The target is a bacterial GNAT family N-acetyltransferase.

Target sequence: MIFKLDKKDKDTLNKLGAIWLNSNITTHNFIDAQYWHNNYEDVLNAFEEAEIVVYTKNGNILGFCGLVDNYIAGMFVDENERNQNIGTNLLQYLQKEKEYLSLKVYKENKKAVNFYKKNHFKIEELSEDETGNDEYTMYWKNKNKFAKQR

Starting minibinder sequence: SEERRRRARSFFRAHPDLPGELRRRIEEVLEELEAARSREEQLAIVRRAREELGRIDPRLGNYFAQEEFRVRLEMRGIDPVRLARALDEGFRQ

The two are predicted to dock like this:
């Protein structure tokens, strides 16, 4: 079941934080786990400020995304779950709700870039982030829009 | 600030078709933000820009939504530049 969180109590925020933390520790095993732990509280505070959409099964959060209007600020999936389509299902839910979506993804993250390409996002721009790393801005527009009047 | 100016230049490069009038409006908002005396004032400025300019062009709405998010983090004592890497790396799987 996919839905937007109305209230973000501390227990729910910690469940989101655990998914974020474990995903990053596993994916970026060359980075000391302490780096992720050091950012944990600031990341929870950021989740509190964003719109959160969750994927649940049997009452358990298995993935989520953070949104600021049409900007996807983050998407995180529980690494221990066998459901290979959680990220796709979350993204498709957003695509039904929004006229367009945008995001930034590091150029070097080929897996994420390919995931969004498969979901009909296009690379719009190459730029540098605040630390000098190459980023793509990727964009998707809802094909149901009728901006041009007849 | 220097970071806001950098993000604006990146946005302009990504959107070369943006009308000059809208570009000037963004620059005016940046000047207002530079003159602001508090984070609360900055939040009000960016929220107004998000609403007003977003009605004209959705790309500006999205741009200022991200700027609003950054101000809200700063009001919590969080450095958005430092946090961006932590969020982006998780997103970049």
């Amino acid at each position: 079941m996919i839905f937007k969180l109305d209230k973000k109590d501390k227990d729910t925020l910690n469940k989101l934080g655990a998914i974020w933390l474990n995903s990053n520790i596993t994916t970026h095993n060359f980075i000391d786990a302490q780096y992720w732990h050091n950012n944990y509280e600031d990341v929870l505070n950021a989740f509190e400020e964003a719109e959160i959409v969750v994927y649940t099964k049997n009452g358990n959060i298995l993935g989520f995304c953070g949104l600021v209007d049409n900007y996807i600020a983050g998407m995180f999936v529980d690494e221990n779950e066998r459901n290979q389509n959680i990220g796709t299902n979350l993204l498709q839910y957003l695509q039904k709700e929004k006229e367009y979506l945008s995001l930034k993804v590091y150029k070097e993250n080929k897996k994420a870039v390919n995931f969004y390409k498969k979901n009909h996002f296009k690379i719009e721009e190459l730029s540098e982030d605040e630390t000098g790393n190459d980023e793509y801005t990727m964009y998707w527009k809802n094909k149901n829009k009728f901006a041009k009047q007849r | 600030s220097e970071e806001r100016r950098r993000r604006a230049r990146s946005f302009f490069r990504a959107h070369p078709d943006l009308p000059g009038e809208l570009r000037r409006r963004i620059e005016e908002v940046l000047e207002e933000l530079e003159a602001a005396r508090s984070r609360e004032e900055q939040l009000a400025i960016v929220r107004r820009a998000r609403e007003e300019l977003g009605r004209i062009d959705p790309r500006l709405g999205n741009y200022f939504a991200q700027e609003e998010f950054r101000v809200r983090l700063e009001m919590r004592g969080i450095d958005p530049v430092r946090l961006a890497r932590a969020l982006d790396e998780g997103f970049r799987q």

All structures and effects on binding described here are computed predictions, not laboratory measurements.

The first step pairs Arg7→Asn with Gly90→Leu in the binder. Arg7 forms a salt bridge with target Glu130, and Gly90 grazes target Asn24. Does the pair strengthen or weaken the modelled complex?

It weakens it, so the starting design remains the parent sequence, the best so far and the basis for further mutations. Leu90 reaches target Phe47, but Asn7 has no lasting partner, and the lost charge pair may outweigh the added packing.

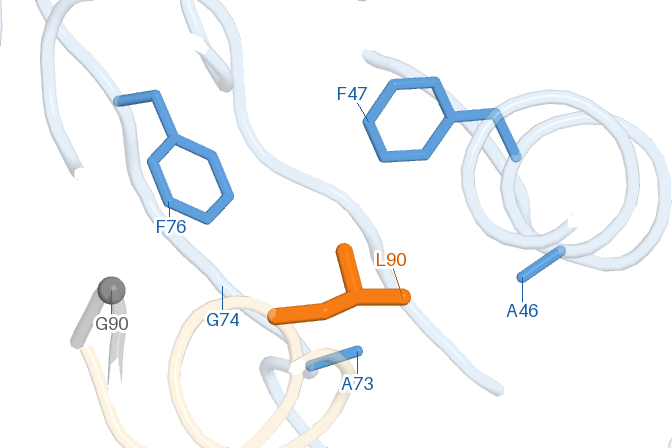
Gly90→Leu near target Phe47 and Phe76, with the old binder overlaid on the new pose (old side chain gray, new orange, target residues blue). In every panel, a dashed line is a polar contact in that particular model; the text goes by what most predictions agree on, which may be fewer bonds.

Binder Gln66 rests on target Tyr71, and binder Leu83 on target Asp42, Val43 and Ala46. In what direction, if any, would Gln66→Met, Leu83→Tyr and Gly90→Pro move predicted binding?

Sharply downward, with no reliable placement of the binder. Tyrosine may be too bulky here, or proline may distort the fifth helix.

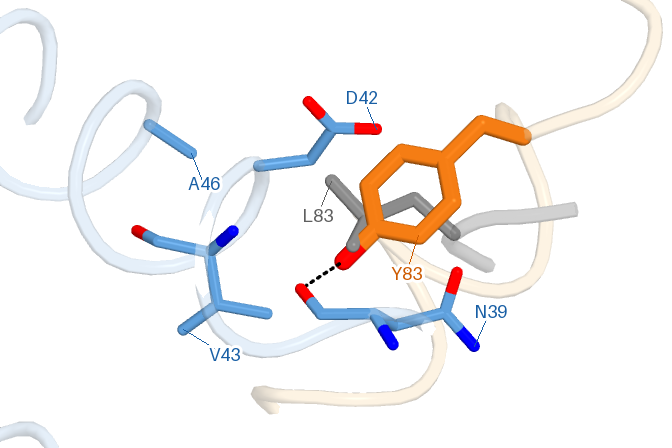
Leu83→Tyr beside target Asp42, Val43 and Ala46.

In that helix, Val81 lies against target Glu130, while Arg85 brushes target Tyr35, Tyr106 and Thr131. What's the binding verdict on Val81→Lys with Arg85→Tyr?

Unfavorable: weaker predicted binding. Lys81 meets target Glu130 without forming a salt bridge, and Tyr85 makes only glancing contacts. The binder also shifts, taking its Ala86 off target Asn39, which may contribute.

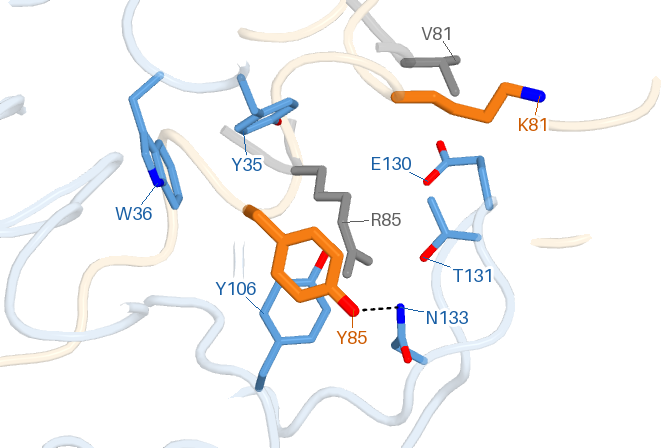
Arg85→Tyr and Val81→Lys with target Tyr35, Trp36, Tyr106 and Glu130.

Binder Arg50 forms a salt bridge with target Asp69, Leu83 covers the patch around target Val43, and Ala86 touches target Asn39. How does predicted affinity change with Arg50→Lys, Leu83→Val and Ala86→Leu?

It rises, and all three enter the parent sequence. Leu86 nestles among target Trp20, Tyr35, Trp36, Asn39 and Val43, with a backbone hydrogen bond to Trp20. Lys50 and Val83 make little contact, so filling this largely aromatic pocket is the likeliest reason, though the leucine is not tested alone.

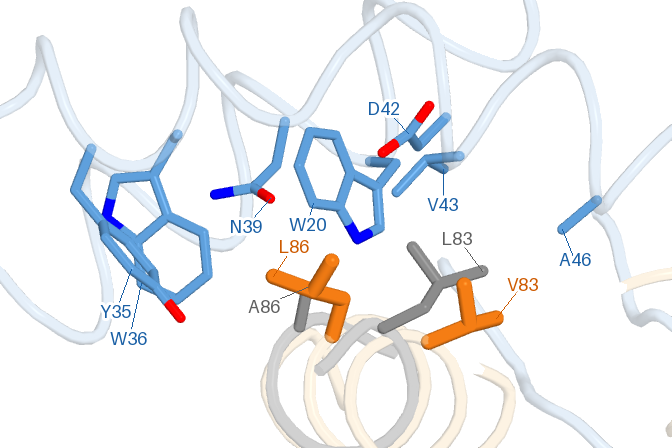
Ala86→Leu and Leu83→Val with target Trp20, Tyr35, Trp36 and Val43.

Binder Leu73 sits on target Ala46, and binder Val81 on target Glu130. Would Leu73→Tyr with Val81→Pro make the binder better?

Probably not; it looks far worse, and the prediction yields no trustworthy complex. The larger ring could crowd the interface, and proline could disturb the helical backbone.

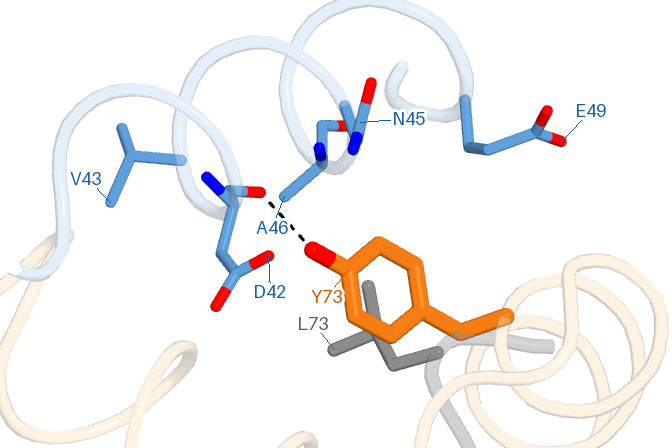
Leu73→Tyr near target Asn45, Ala46 and Glu49.

Next come Arg85→Lys, Leu86→Lys and Gly90→Lys. Arg85 now touches target Tyr106 and pairs with Asp129, Leu86 fills the aromatic pocket, and the Gly90 backbone hydrogen-bonds to target Ser23 and Asn24. Is this version a better binder than the parent sequence?

No, it is predicted to be much poorer. Lys85 loses the salt bridge, and Lys86 retains only target Tyr35 and Asn39, although Lys90 reaches target Gly74 and Lys104. Placing a charge in a hydrophobic pocket is a plausible cost.

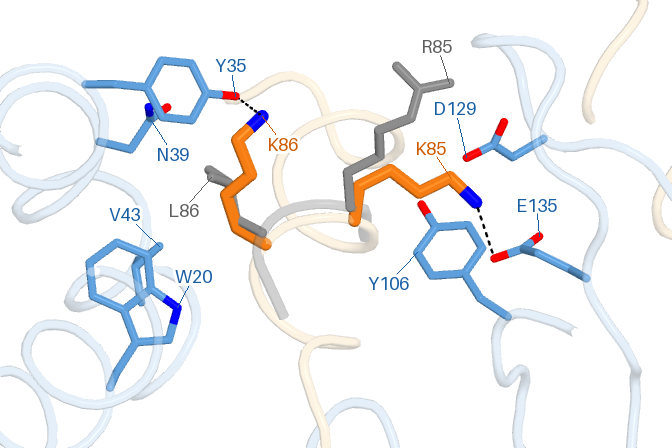
Leu86→Lys and Arg85→Lys with target Trp20, Tyr35, Tyr106 and Asp129.

In the binder's fourth helix, Asn62 touches target Tyr100 and hydrogen-bonds to the Tyr71 backbone. In the fifth, Glu89 contacts target His28 and Trp36. Do Asn62→Phe and Glu89→His strengthen or weaken the modelled complex?

They strengthen it, and both are kept. Phe62 spreads over target Tyr71, Ser102, Leu103 and Thr137. His89 settles against target Gly74, Leu103, Val105 and Tyr116, with hydrogen bonds that include the Met75 and Lys104 backbones. Broader packing may help, as may shedding a charge that is costly to bury.

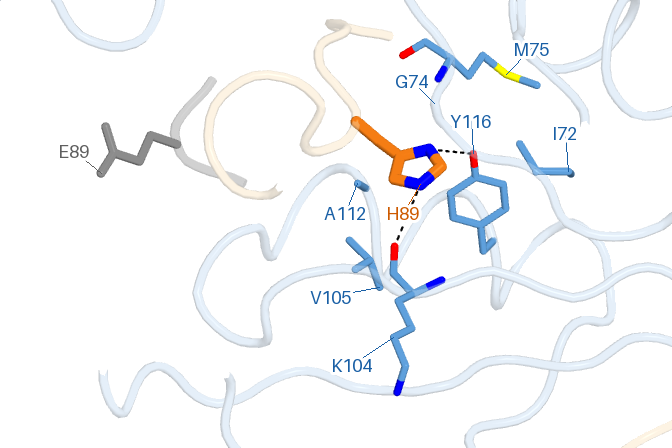
Glu89→His near target Met75, Lys104 and Tyr116, with the old binder overlaid on the new pose.

Binder Ser10 hydrogen-bonds to target Glu125, while binder Phe69 lies across target Glu49, Val68, Tyr71 and Ala73. Which way, if any, would Ser10→Asn and Phe69→Glu move predicted binding?

Steeply downward, leaving the binder's position uncertain. A likely problem is replacing a well-packed ring with a negative charge beside target Glu49.

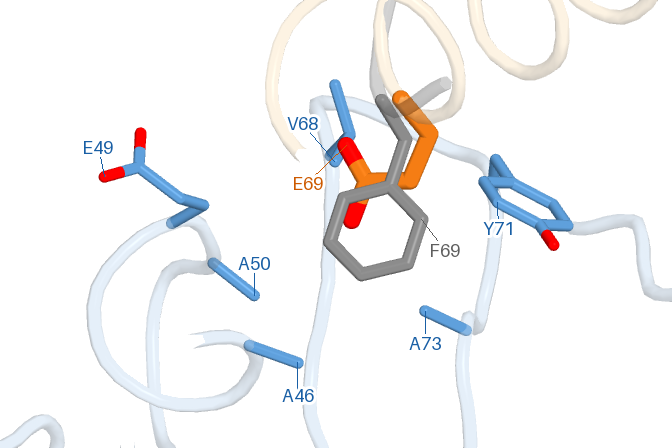
Phe69→Glu near target Glu49, Val68 and Tyr71, with the variant overlaid on the earlier pose.

Binder Arg7 still pairs with target Glu130, Pro58 rests on target Tyr100, and His89 occupies its niche by target Met75. What's the verdict on Arg7→Lys, Pro58→Gln and His89→Arg?

Unfavorable: binding is expected to weaken. Gln58 adds a hydrogen bond to target Tyr139, but Lys7 loses the salt bridge and Arg89 leaves the niche for target Tyr106. Positive charge alone seems insufficient at position 7, where arginine's reach may matter.

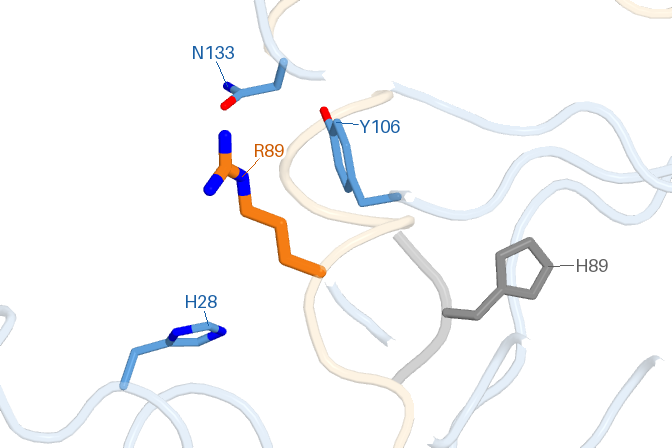
His89→Arg near target His28, Tyr106 and Asn133, with the old binder overlaid on the new pose.

Ser10, in the binder's first helix, bonds to target Glu125, whereas Asp17, in the following loop, has no regular partner. What happens to predicted affinity with Ser10→Arg and Asp17→Glu?

It holds about steady, and the parent sequence stays. Arg10 hydrogen-bonds to the backbone of target Glu128 and Glu17 remains unengaged, suggesting an even trade of one bond for another.

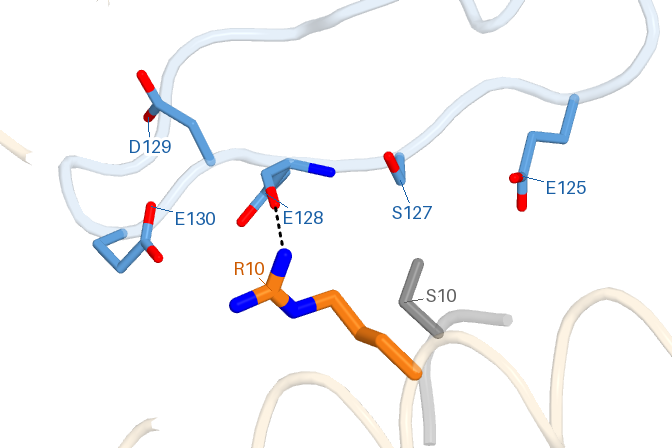
Ser10→Arg beside target Glu125, Glu128 and Glu130.

Binder Arg76 forms salt bridges with target Glu48 and Glu49 and a hydrogen bond with Asn45. Binder His89 is still in its niche. Would Arg76→Asn with His89→Tyr improve the design?

Probably not; the prediction looks much worse. Asn76 offers only a hydrogen bond to target Glu49, and Tyr89 merely skims target Met75 and Asn109. Lost charge pairing and a poorly fitting ring could both contribute.

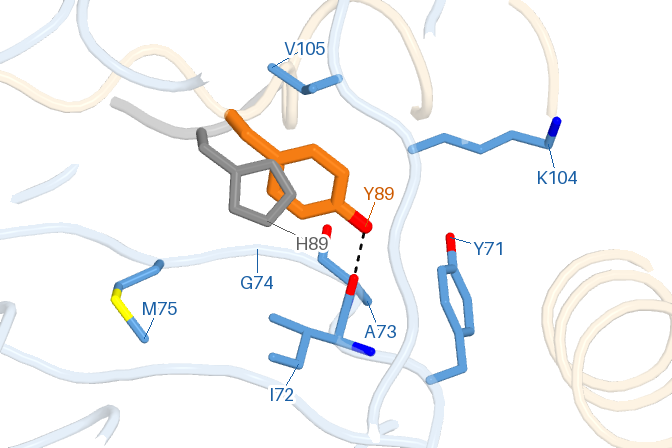
His89→Tyr near target Gly74, Met75 and Lys104.

Consider Ser10→Arg, Arg70→Tyr and Asp88→Lys. Ser10 bonds to target Glu125, Arg70 has no consistent contact, and Asp88 hydrogen-bonds to target Asn109 and the Tyr106 backbone. Does this version outdo the parent sequence?

No, they are predicted to be on par, so nothing is kept. Lys88 forms a salt bridge with target Glu135 and Arg10 with target Glu130, while Tyr70 hardly engages. Binder Arg6 and His89 lose hydrogen bonds to the target backbone, perhaps offsetting those gains.

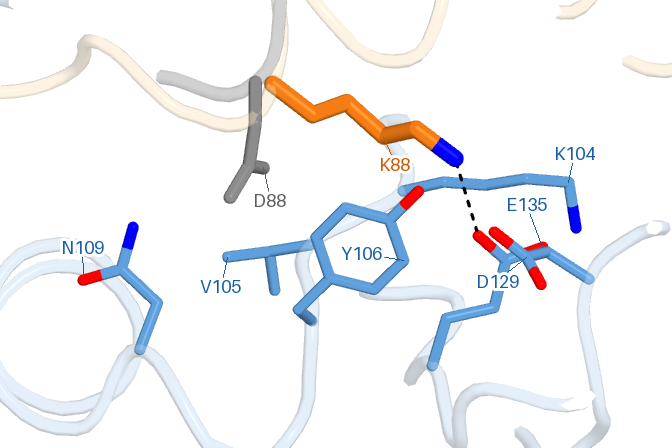
Asp88→Lys with target Tyr106, Asn109 and Glu135.

Binder Asp17 thus remains without a partner, and Asp88 still bonds to target Tyr106 and Asn109. Do Asp17→Glu and Asp88→Lys together strengthen or weaken the modelled complex?

They strengthen it, and both join the parent sequence. Lys88 lies along target Lys104 and Tyr106 and pairs with Glu135. Glu17 stays free, while binder His15 and Arg59 gain contacts with target Glu124. The new charge pair is a plausible benefit, yet each mutation has already appeared in a neutral step. Both of those steps include Ser10→Arg, which might mask a gain, but the contacts do not settle this.

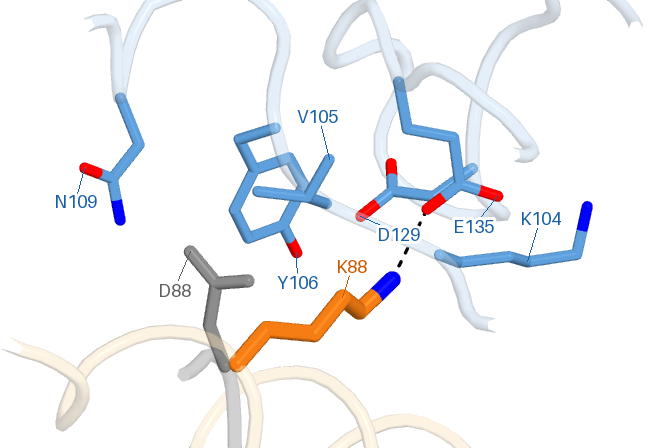
Asp88→Lys with target Lys104, Tyr106 and Glu135.

With binder His15 hydrogen-bonded to target Glu124 and binder Lys88 paired with target Glu135, where would His15→Phe and Lys88→Ala send predicted binding?

Far downward. Phe15 still touches target Glu124 and Ala88 target Tyr106, but the hydrogen bond and salt bridge are gone. Nonpolar contact appears a poor substitute at these acidic sites.

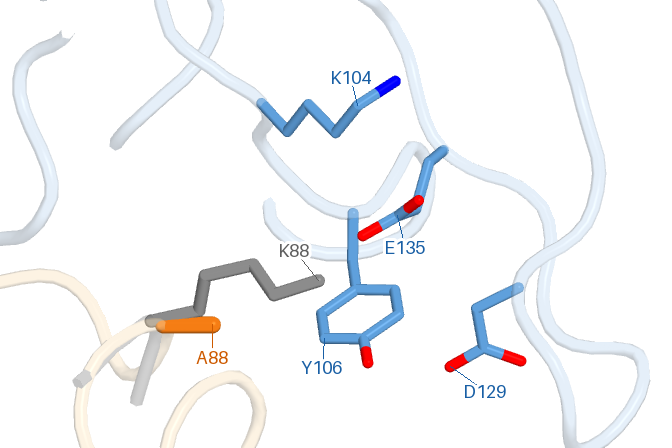
Lys88→Ala near target Lys104, Tyr106 and Glu135.

Binder Ser10 now only grazes target Glu125 and Ser127, Arg76 holds target Glu48 and Glu49, and Lys88 holds target Glu135. What's the binding verdict on Ser10→Asn, Arg76→Asp and Lys88→Tyr?

Strongly unfavorable: much weaker predicted binding, with no dependable arrangement of the two proteins. Asp76 would probably repel the glutamates that arginine attracts, and tyrosine cannot replace lysine's salt bridge.

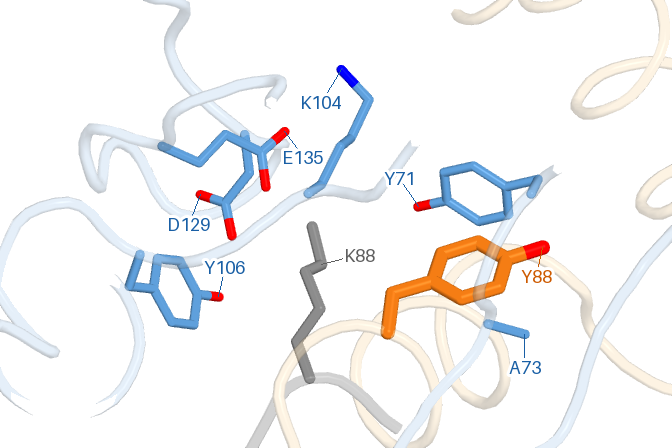
Lys88→Tyr near target Lys104, Tyr106 and Glu135.

Binder Arg59 leans on target Glu124, and binder Leu86 sits among target Trp20, Tyr35 and Trp36. How does predicted affinity respond to Arg59→Asn with Leu86→Gln?

It falls a long way, and the complex is too uncertain for its contacts to be read. Together with the earlier lysine, glutamine suggests that this pocket disfavors polar side chains, although losing Arg59 may also matter.

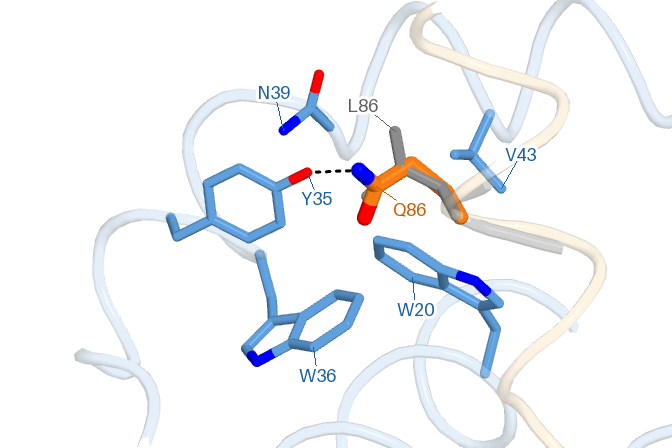
Leu86→Gln with target Trp20, Tyr35 and Trp36.

Binder Glu68 lightly contacts target Val68, and binder Val81 rests on target Glu130. Would Glu68→Gln with Val81→Lys make a better binder?

Probably not; it is predicted to be worse. Gln68 has no stable contact, and Lys81 again meets target Glu130 without a salt bridge. Binder His15 also loses its bond to target Glu124 and binder Phe62 its contact with target Tyr71, so the cost may be indirect.

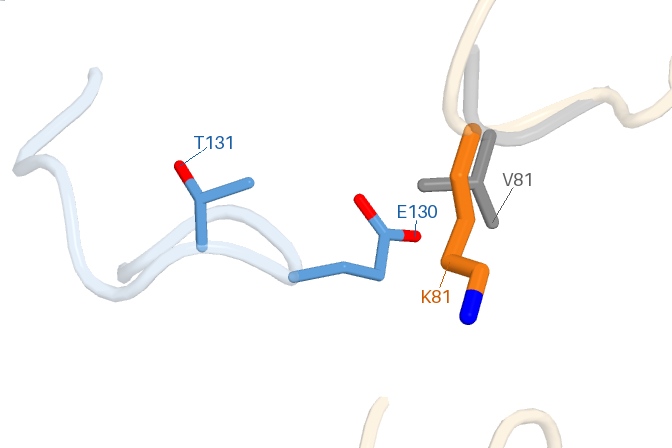
Val81→Lys beside target Glu130 and Thr131.

Take Pro58→Ala with Arg82→Tyr. Pro58 touches target Tyr100, while Arg82 hydrogen-bonds to target Asn39 and forms a salt bridge with Asp42. Is this version better than the parent sequence?

No, it is expected to bind far more poorly. Ala58 keeps target Tyr100 and Tyr82 keeps target Asn39, but the salt bridge disappears. That loss may be responsible, along with lost contacts to target Glu124 or the removal of proline's rigidity.

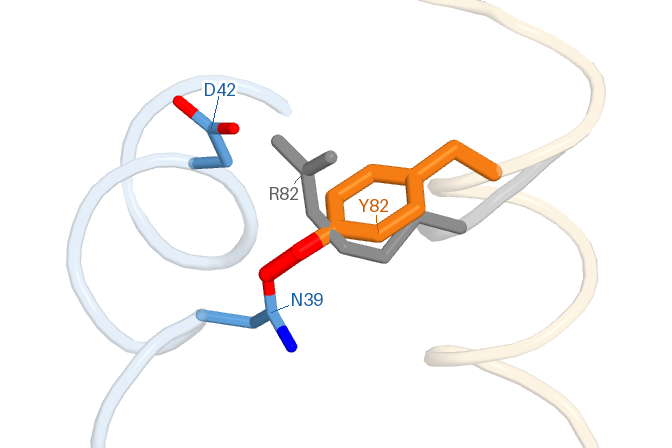
Arg82→Tyr beside target Asn39 and Asp42.

The best design overall carries Asp17→Glu, Arg50→Lys, Asn62→Phe, Leu83→Val, Ala86→Leu, Asp88→Lys and Glu89→His. It is predicted to be far better than the start, with a confidently modelled interface.

Its sequence is: SEERRRRARSFFRAHPELPGELRRRIEEVLEELEAARSREEQLAIVRRAKEELGRIDPRLGFYFAQEEFRVRLEMRGIDPVRVARLLKHGFRQ

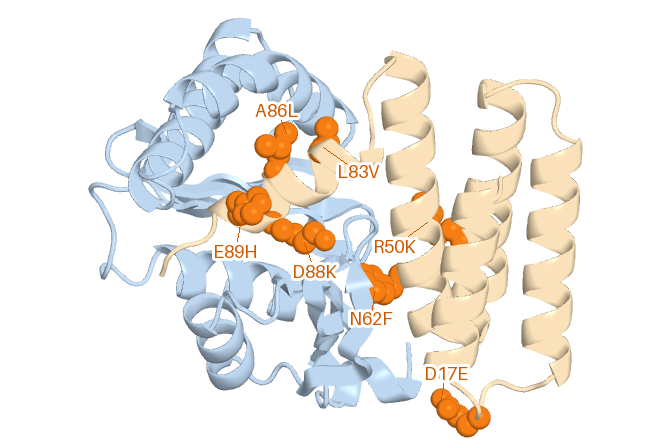
The whole final complex, with the target pale blue, the binder pale orange and side chains that differ from the start as orange spheres.

Against this target, the predictions favor hydrophobic anchors flanked by positive charges, mainly on the binder's fourth and fifth helices. Because mutations always come in groups, each individual preference is an inference. The favored anchors are Leu86 in the pocket of target Trp20, Tyr35 and Trp36, Phe62 against target Tyr71 and Leu103, and Phe69 against target Val68 and Tyr71. Histidine fares best among the residues tried at binder position 89, though its location is uncertain: in the final model it lies against target His28 and Trp36, away from its earlier niche.

The favored charge pairs join binder Arg7 to target Glu130, Arg76 to Glu48 and Glu49, Arg82 to Asp42, and Lys88 to Glu135. Binder Lys50 also pairs with target Asp69 in the final model. Extra positive charge is not automatically useful, since designs with Arg10 or Lys81 show no gain. The predictions argue against polar residues at binder position 86, acids at 69 or 76, and giving up the salt bridges at 7, 76, 82 or 88. They also disfavor designs that combine proline in the fifth helix with bulky tyrosine at 73 or 83.